# Swapping nanobody residues against a helical face of prephenate dehydrogenase

The surface covered by this nanobody was a helical face of prephenate dehydrogenase from Pseudomonadota. It offered several acidic side chains, a tyrosine, and a mix of nonpolar residues and hydrogen-bonding groups.

Target sequence: MHDSVIDRLNDTLKELYHQAIDADKKLAALRAKGQAKFSAVLREDSDFITHADHFMPYVAELAEELELLSSSSEAEYQALLTRMVHKIQLLATTLGQFMRLD

Starting nanobody: QVQLVESGGGLVQAGGSLKVSCAASGRTFSDFSMAWFRQAPGKEREFVSGISRGGSTYYADSVKGRFTISRDNTKNTVSLQMDSLKPEDTAVYYCAALLVVGGRVWNPRIIWYWGQGTQVTVSS

Co-folded model of the target and the binder:
């Protein structure tokens, strides 16, 4: 019933995964130079349970949520989808802003 | 890009054993949960077994107790040991990768990468 939405979200996660690989490489390089010292890449008041100093754990959280969404009841589907979309938008925006820093 | 290549399929008599293996390309193998699915002619692809990044294992009821999944992150491989094989196990077996698994649902639509498959045939 929701197959096309699941497919689109999965494609989005693949894009975020590749972006997170690149972002985490950039973070590692900055940290080797002493130029990145923050303990978390997203604010603690985000909807993410994860609080990590690199991006890949956040993508992993979203992938687990996609699994839950794909098996959710009709009653729970829309709330889970809405929350997941907000988290995706935040992560994608943060990744984009970070990768534009020189 | 992750490429998955299965090997080890073949013909075996009922009651016999067979091991299928999957080699993954790429240094990000440890990021993925890995699974085996199978597809018999005229049927939908079905979950067989999965193993999380941390080593937790999952099995379909039809194979529990007979099949054992394992992974080796240093060799980028996942393997499925199949014992006490039955004609009903005849299928193409596919290696699959997904980023994270909660352990409850192995939906084929959330799989990121599929192998080409290896044929397992169990004669009566």
């Amino acid at each position: 019933m929701h197959d096309s939405v699941i497919d689109r979200l999965n494609d989005t996660l693949k894009e975020l995964y590749h972006q997170a690989i690149d972002a985490d490489k950039k973070l590692a390089a900055l940290r080797a130079k002493g130029q990145a010292k923050f303990s978390a890449v997203l604010r603690e008041d985000s909807d993410f349970i994860t609080h990590a100093d690199h991006f890949m754990p956040y993508v992993a959280e979203l992938a687990e949520e996609l699994e839950l969404l794909s098996s959710s009841s009709e009653a729970e589907y829309q709330a889970l989808l809405t929350r997941m979309v907000h988290k995706i938008q935040l992560l994608a925006t943060t990744l984009g802003q970070f990768m534009r820093l020189d | 890009q992750v490429q998955l290549v299965e090997s080890g399929g073949g013909l075996v008599q009922a009651g016999g054993s067979l091991k299928v293996s999957c080699a993954a390309s790429g240094r990000t193998f440890s990021d993925f949960s890995m699974a085996w699915f199978r597809q018999a002619p005229g049927k939908e692809r079905e979950f067989v077994s999965g193993i999380s990044r941390g080593g937790s294992t999952y099995y379909a009821d039809s194979v529990k107790g007979r099949f054992t999944i394992s992974r080796d992150n240093t060799k980028n491989t996942v393997s499925l040991q199949m014992d006490s094989l039955k004609p009903e196990d005849t299928a193409v077996y596919y290696c699959a990768a997904l980023l994270v698994v909660g352990g409850r649902v192995w939906n084929p639509r959330i799989i990121w990468y599929w192998g080409q498959g290896t044929q397992v045939t169990v004669s009566s």

Numbering runs sequentially along each chain, with no antibody scheme applied. All structures and binding changes here were computed by a model, and none was measured.

At the start, the binder's CDR1 residues T28, D31 and F32 gathered around target Y17, while CDR3 covered most of the remaining site. Each step applied its swaps to the baseline, meaning the best design up to that point.

## Step 1: G102R and W112F

In this model, G102R with W112F appeared to leave the binder better at binding the target. In CDR3, R102 kept glycine's backbone hydrogen bond to target E67, packed against that residue and added a salt bridge to target E64. F112 gave up tryptophan's hydrogen bond to target N10, but lay against N10, L13, K14 and Y17 and made a backbone bond to K14.

Binder I111 and Y113 gained hydrogen bonds to target N10 and H18 respectively, while binder V105 lost its backbone bond to target E67. Either the complementary charge or the smaller ring could have helped. Both swaps entered the baseline.

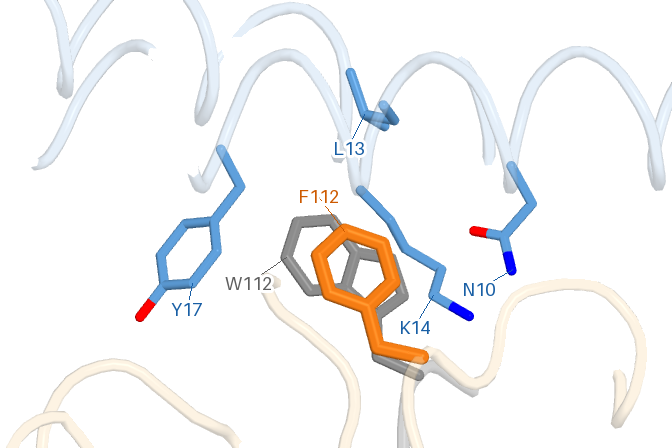
W112F beside target N10, L13, K14 and Y17, with the old side chain gray, the new one orange and target residues blue. Dashes in these pictures mark polar contacts in a single prediction; only those that persist from model to model count as bonds in the text.

## Step 2: G103N

With G103N, binding to the target held steady, per the model. This CDR3 position made a backbone hydrogen bond to target E67 with either residue, so the new amide apparently added nothing useful. The baseline kept glycine.

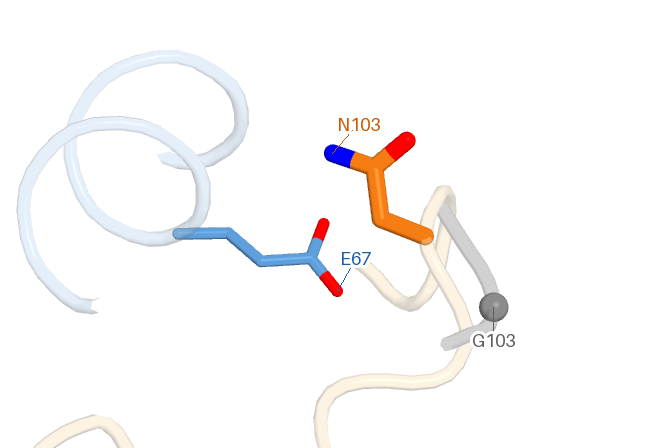
G103N beside target E67.

## Step 3: G103R and Y113L

In the prediction, G103R and Y113L rendered the binder far less sticky toward the target. Binder G103 had made a backbone bond to target E67, and Y113, late in CDR3, had hydrogen-bonded to target H18. The variant could not be placed reliably. Leucine lacks tyrosine's hydroxyl, and arginine may have crowded the loop, but their effects were not separated. Neither was kept.

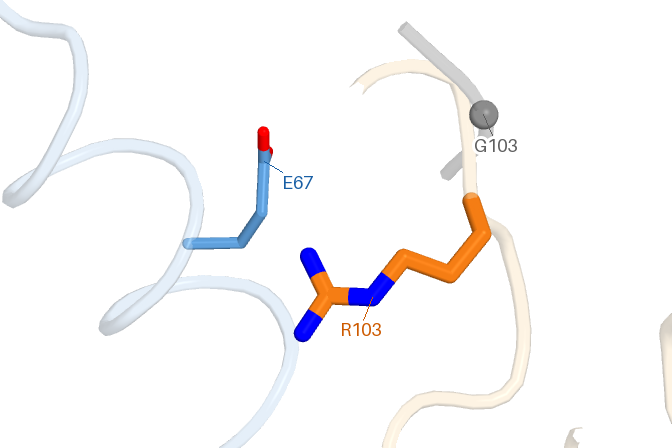
G103R beside target E67.

## Step 4: D31H and R109P

D31H with R109P appeared to leave the modelled binder much worse at binding. In CDR1, H31 kept a hydrogen bond to target Y17 but lost aspartate's packing there. In CDR3, P109 retained the backbone bond to target N10 and touched I6, but arginine's salt bridges to target D3 and D7 vanished.

Losing that charge pairing seemed the likelier cost, and new packing of binder V105 against target E67 did not make up for the changes. The baseline stood.

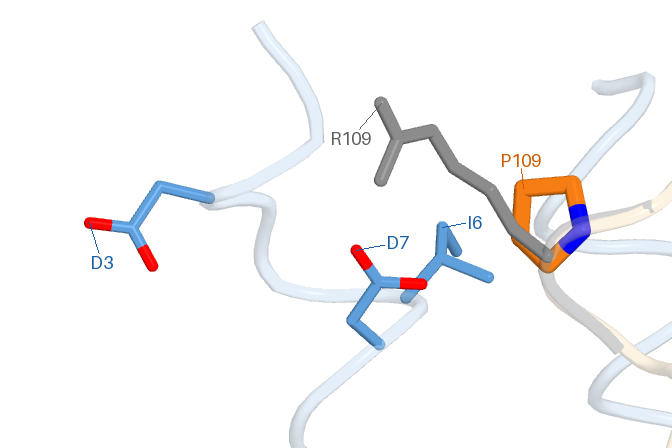
R109P with target D3, I6 and D7.

## Step 5: F112Y

This step tried F112Y, and predicted binding dropped sharply. Binder F112 had rested against target N10, L13, K14 and Y17, whereas the tyrosine variant had no dependable placement. The only addition was a hydroxyl, which may have lacked room or a polar partner. The swap was discarded.

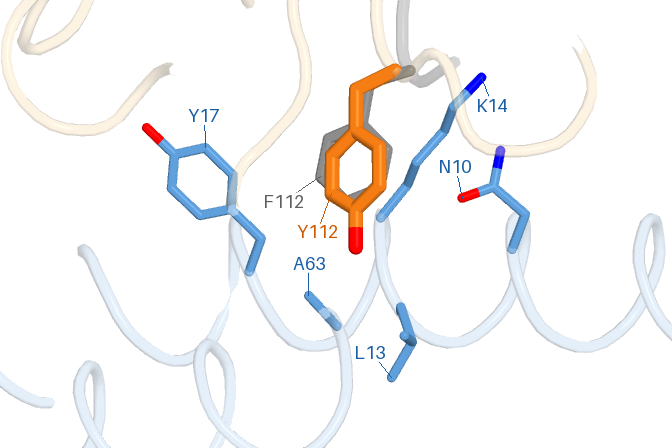
F112Y among target N10, L13, K14, Y17 and A63.

## Step 6: I110L and F112Y

I110L with F112Y made the binder far less sticky in the model. In CDR3, I110 had packed against target L66 and E67, but the variant's contacts were too uncertain to read. Since F112Y alone had already done badly, this showed only that leucine failed to rescue it. Both were dropped.

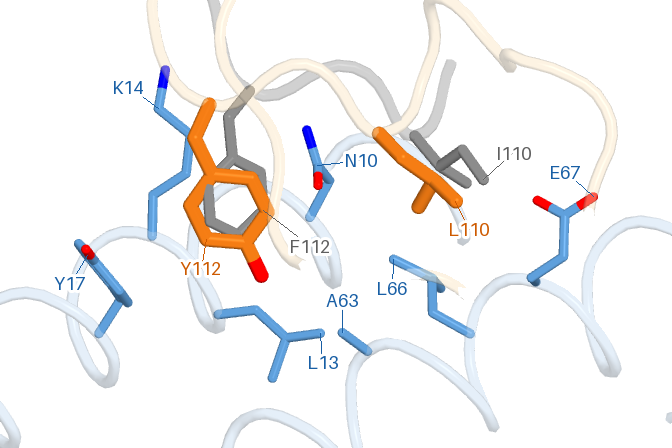
F112Y and I110L with target N10, L13, K14, Y17, A63, L66 and E67.

## Step 7: I111V

In this model, I111V appeared to make the nanobody a better binder. Both residues made the same backbone hydrogen bond from CDR3 to target N10, so the contacts did not explain the gain. The smaller side chain may have let the loop settle more comfortably. V111 joined the baseline.

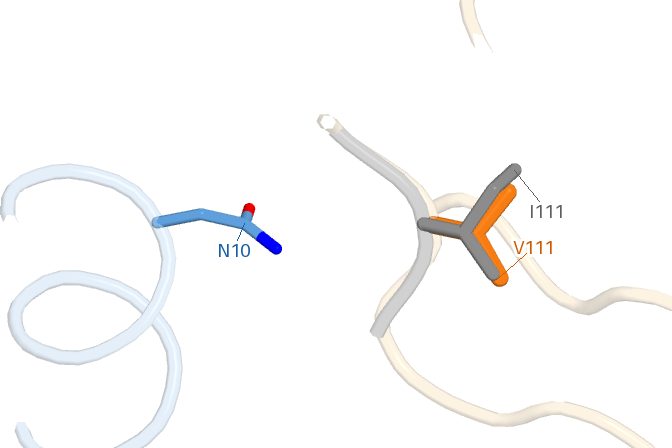
I111V beside target N10.

## Step 8: S52N and F112I

With S52N and F112I, binding rose, per the model. Position 52 in CDR2 made no consistent target contact before or after. Binder I112 kept the backbone bond and packing with target K14, but shed the ring's contacts with N10, L13 and Y17.

Other CDR3 contacts shifted too. Binder L99 traded target A63 for L13, and binder V100 traded target A60 for E67. At target E64, binder V101 gained a backbone bond while R102 lost its packing. A smaller residue at 112 plausibly let the loop reseat, though S52N may have contributed. Both were carried forward.

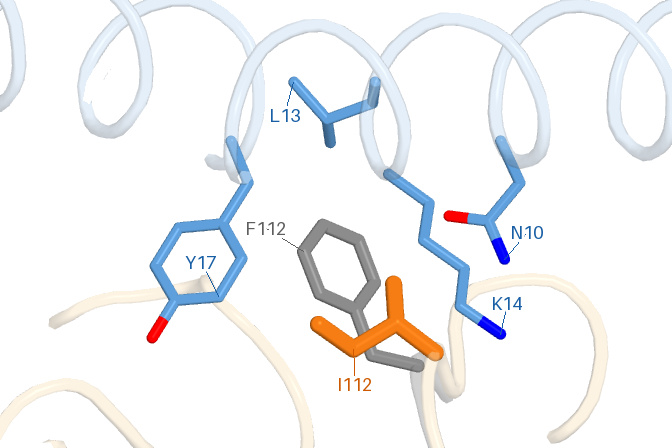
F112I with target N10, L13, K14 and Y17.

## Step 9: T28V

As computed, T28V rendered the binder much less sticky. Binder T28 had hydrogen-bonded to target Y17, and the variant found no convincing binding position. Valine has nearly threonine's shape with a methyl in place of the hydroxyl, which suggested that the hydroxyl mattered. T28 stayed.

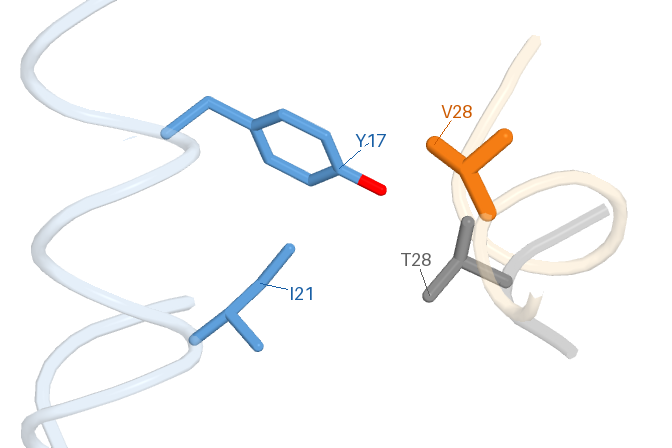
T28V laid onto the earlier design's pose, near target Y17 and I21.

## Step 10: R109S

In this model, R109S appeared to leave the binder far worse at binding. Serine is too short and lacks the charge to replace arginine's salt bridges to target D3 and D7, and no reliable complex emerged. As a lone swap, it supported the charge explanation from step 4. R109 stayed.

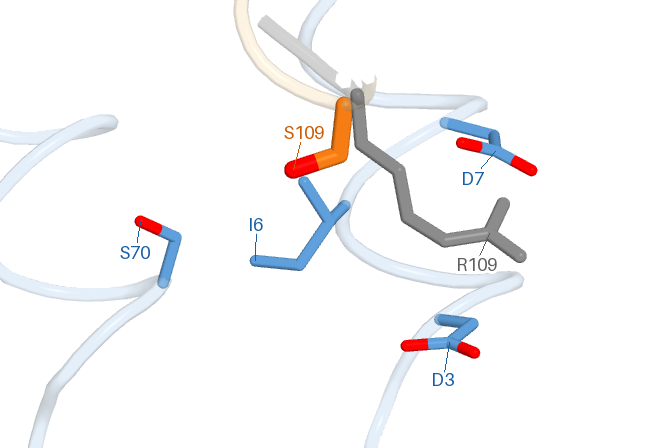
R109S overlaid on the earlier design's pose, with target D3, I6, D7 and S70.

## Step 11: R109P and Y113E

Next came R109P with Y113E, and predicted binding fell steeply. Proline removed the charge facing target D3 and D7, while glutamate replaced a ring that had packed against target K14 and bonded to H18. The new contacts were unresolved, but a more negative loop probably suited this acidic face poorly. Neither swap was kept.

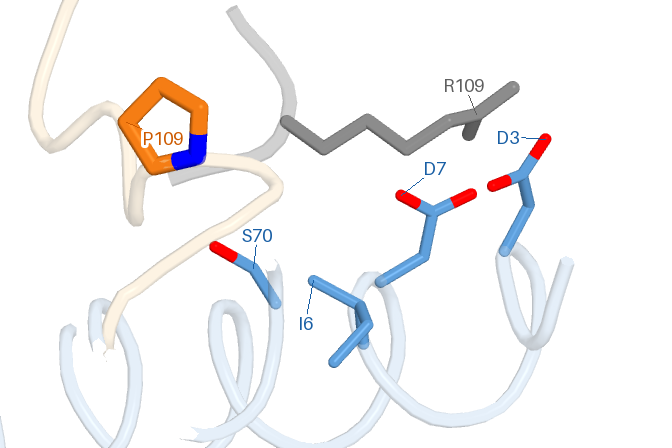
R109P laid onto the earlier design's pose, with target D3, I6, D7 and S70.

## Step 12: G103H and V111Y

G103H and V111Y rendered the binder far less sticky in the prediction. Binder G103 had only grazed target E67, and V111 had made a backbone bond to target N10. The variant could not be positioned with confidence. Either bulky ring might have disturbed the shape of CDR3, and the baseline kept the small residues.

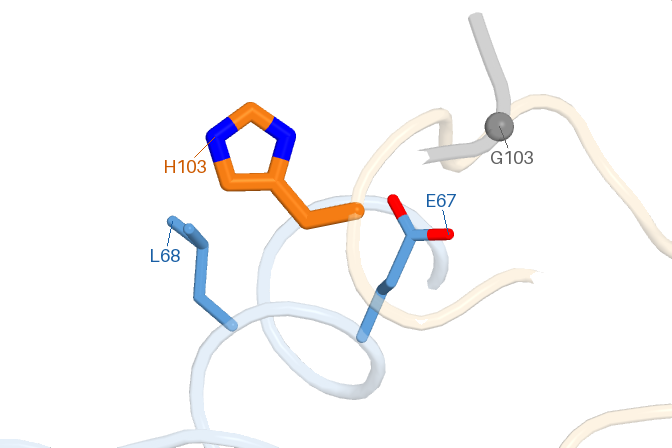
G103H overlaid on the earlier design's pose, beside target E67 and L68.

## Step 13: T28N and D31E

T28N with D31E appeared to leave the modelled binder much worse at binding. The CDR1 hydrogen bonds to target Y17 disappeared: N28 merely brushed target Y17 and I21, and E31 brushed target Y17 and M56. Polarity and charge were preserved, so side-chain length and geometry probably mattered. The pair was dropped.

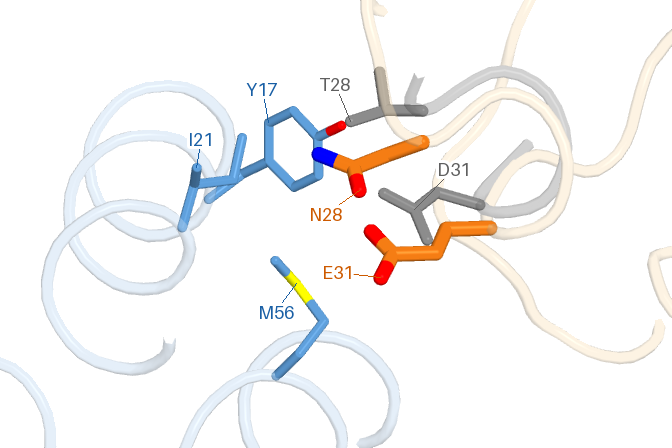
D31E and T28N with target Y17, I21 and M56.

## Step 14: V105D and I112V

With V105D and I112V, binding dropped heavily, per the model. In CDR3, V105 had made a backbone bond to target E67 and lain against E67 and S71, while I112 had engaged target K14. No trustworthy arrangement emerged. Aspartate may have been repelled by target E67, or valine may have been too short at 112. The baseline was unchanged.

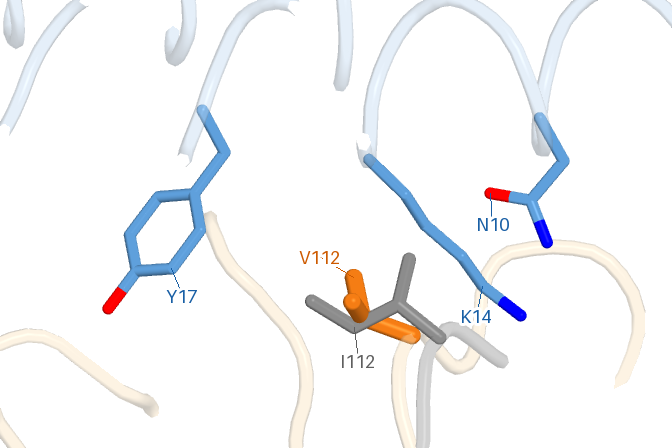
I112V with target N10, K14 and Y17.

## Step 15: V111I

In the prediction, V111I made the binder far less sticky. Binder V111 had made a backbone bond to target N10, and the variant's placement was uncertain. The direction agreed with step 7, but the contacts did not explain the size, since earlier designs had accommodated isoleucine. Perhaps the step 8 swaps had left less room. V111 stayed.

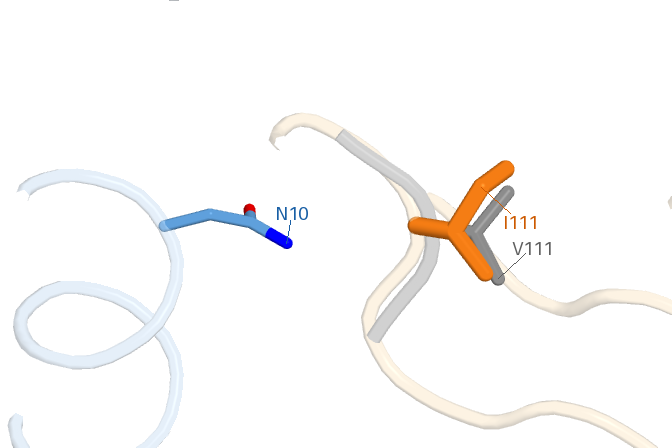
V111I laid onto the earlier design's pose, beside target N10.

## Step 16: T28K

In this model, T28K appeared to leave the binder much worse at binding. Lysine lost the hydrogen bond to target Y17 and found no lasting contact, and binder D31 stopped packing against that tyrosine. As with valine and asparagine, the likely problem was the missing short, well-placed hydroxyl. The swap was rejected.

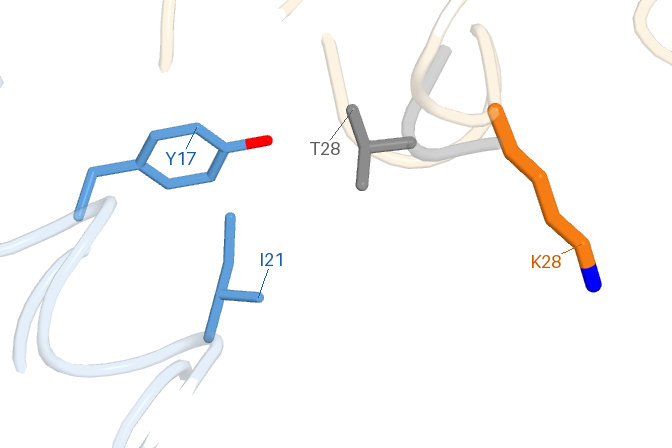
T28K near target Y17 and I21.

## Step 17: L99F and R109L

This step tried L99F with R109L, and computed binding fell sharply. In CDR3, L99 had nestled against target L13 and Y17, where phenylalanine may have been too large. Leucine at 109 could not form salt bridges with target D3 and D7, which alone might have explained the drop. The model gave no reliable complex, and neither swap was kept.

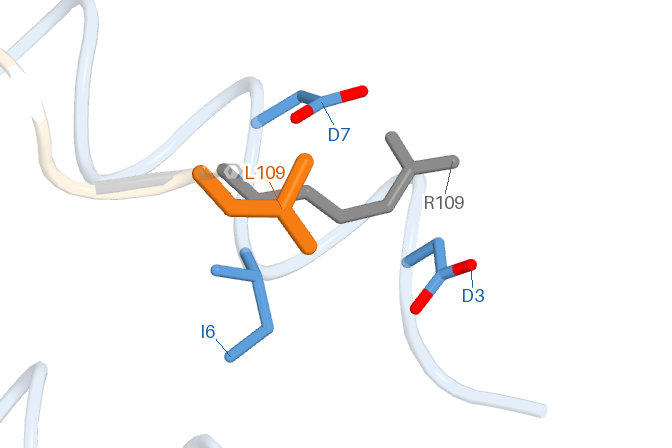
R109L with target D3, I6 and D7.

## The resulting design

The best design came from step 8 and carried S52N, G102R, I111V and W112I. It was predicted to bind far better than the start, with a confidently modelled interface.

Final nanobody: QVQLVESGGGLVQAGGSLKVSCAASGRTFSDFSMAWFRQAPGKEREFVSGINRGGSTYYADSVKGRFTISRDNTKNTVSLQMDSLKPEDTAVYYCAALLVVRGRVWNPRIVIYWGQGTQVTVSS

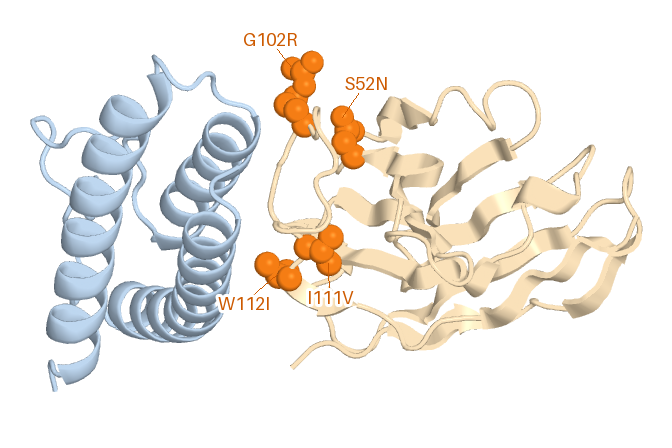
The whole final complex, with the target pale blue, the binder pale orange and side chains that differ from the start as orange spheres.

## What this target wanted

The predictions favored short polar side chains at binder T28 and D31, hydrogen-bonding to target Y17 with binder F32 packed alongside. They also favored arginine at 109, facing target D3 and D7. Every variant that replaced T28 or R109 fared far worse.

In CDR3, the preferred design packed aliphatic L99, V100, V105 and I110 against the helices and hydrogen-bonded N107 and Y113 to target S70 and H18, though none of these was changed alone. Backbone bonds tied the loop to target N10, K14, E64 and E67. Valine was favored at binder 111. Binder I112 and R102 each arrived in a paired swap, and R102's early salt bridge did not persist in the final model.

The predictions argued against tyrosine at 112 and, less directly because those swaps came in pairs, against bulky residues at 103 and 111, a longer acid at 31, and new negative charges in CDR3.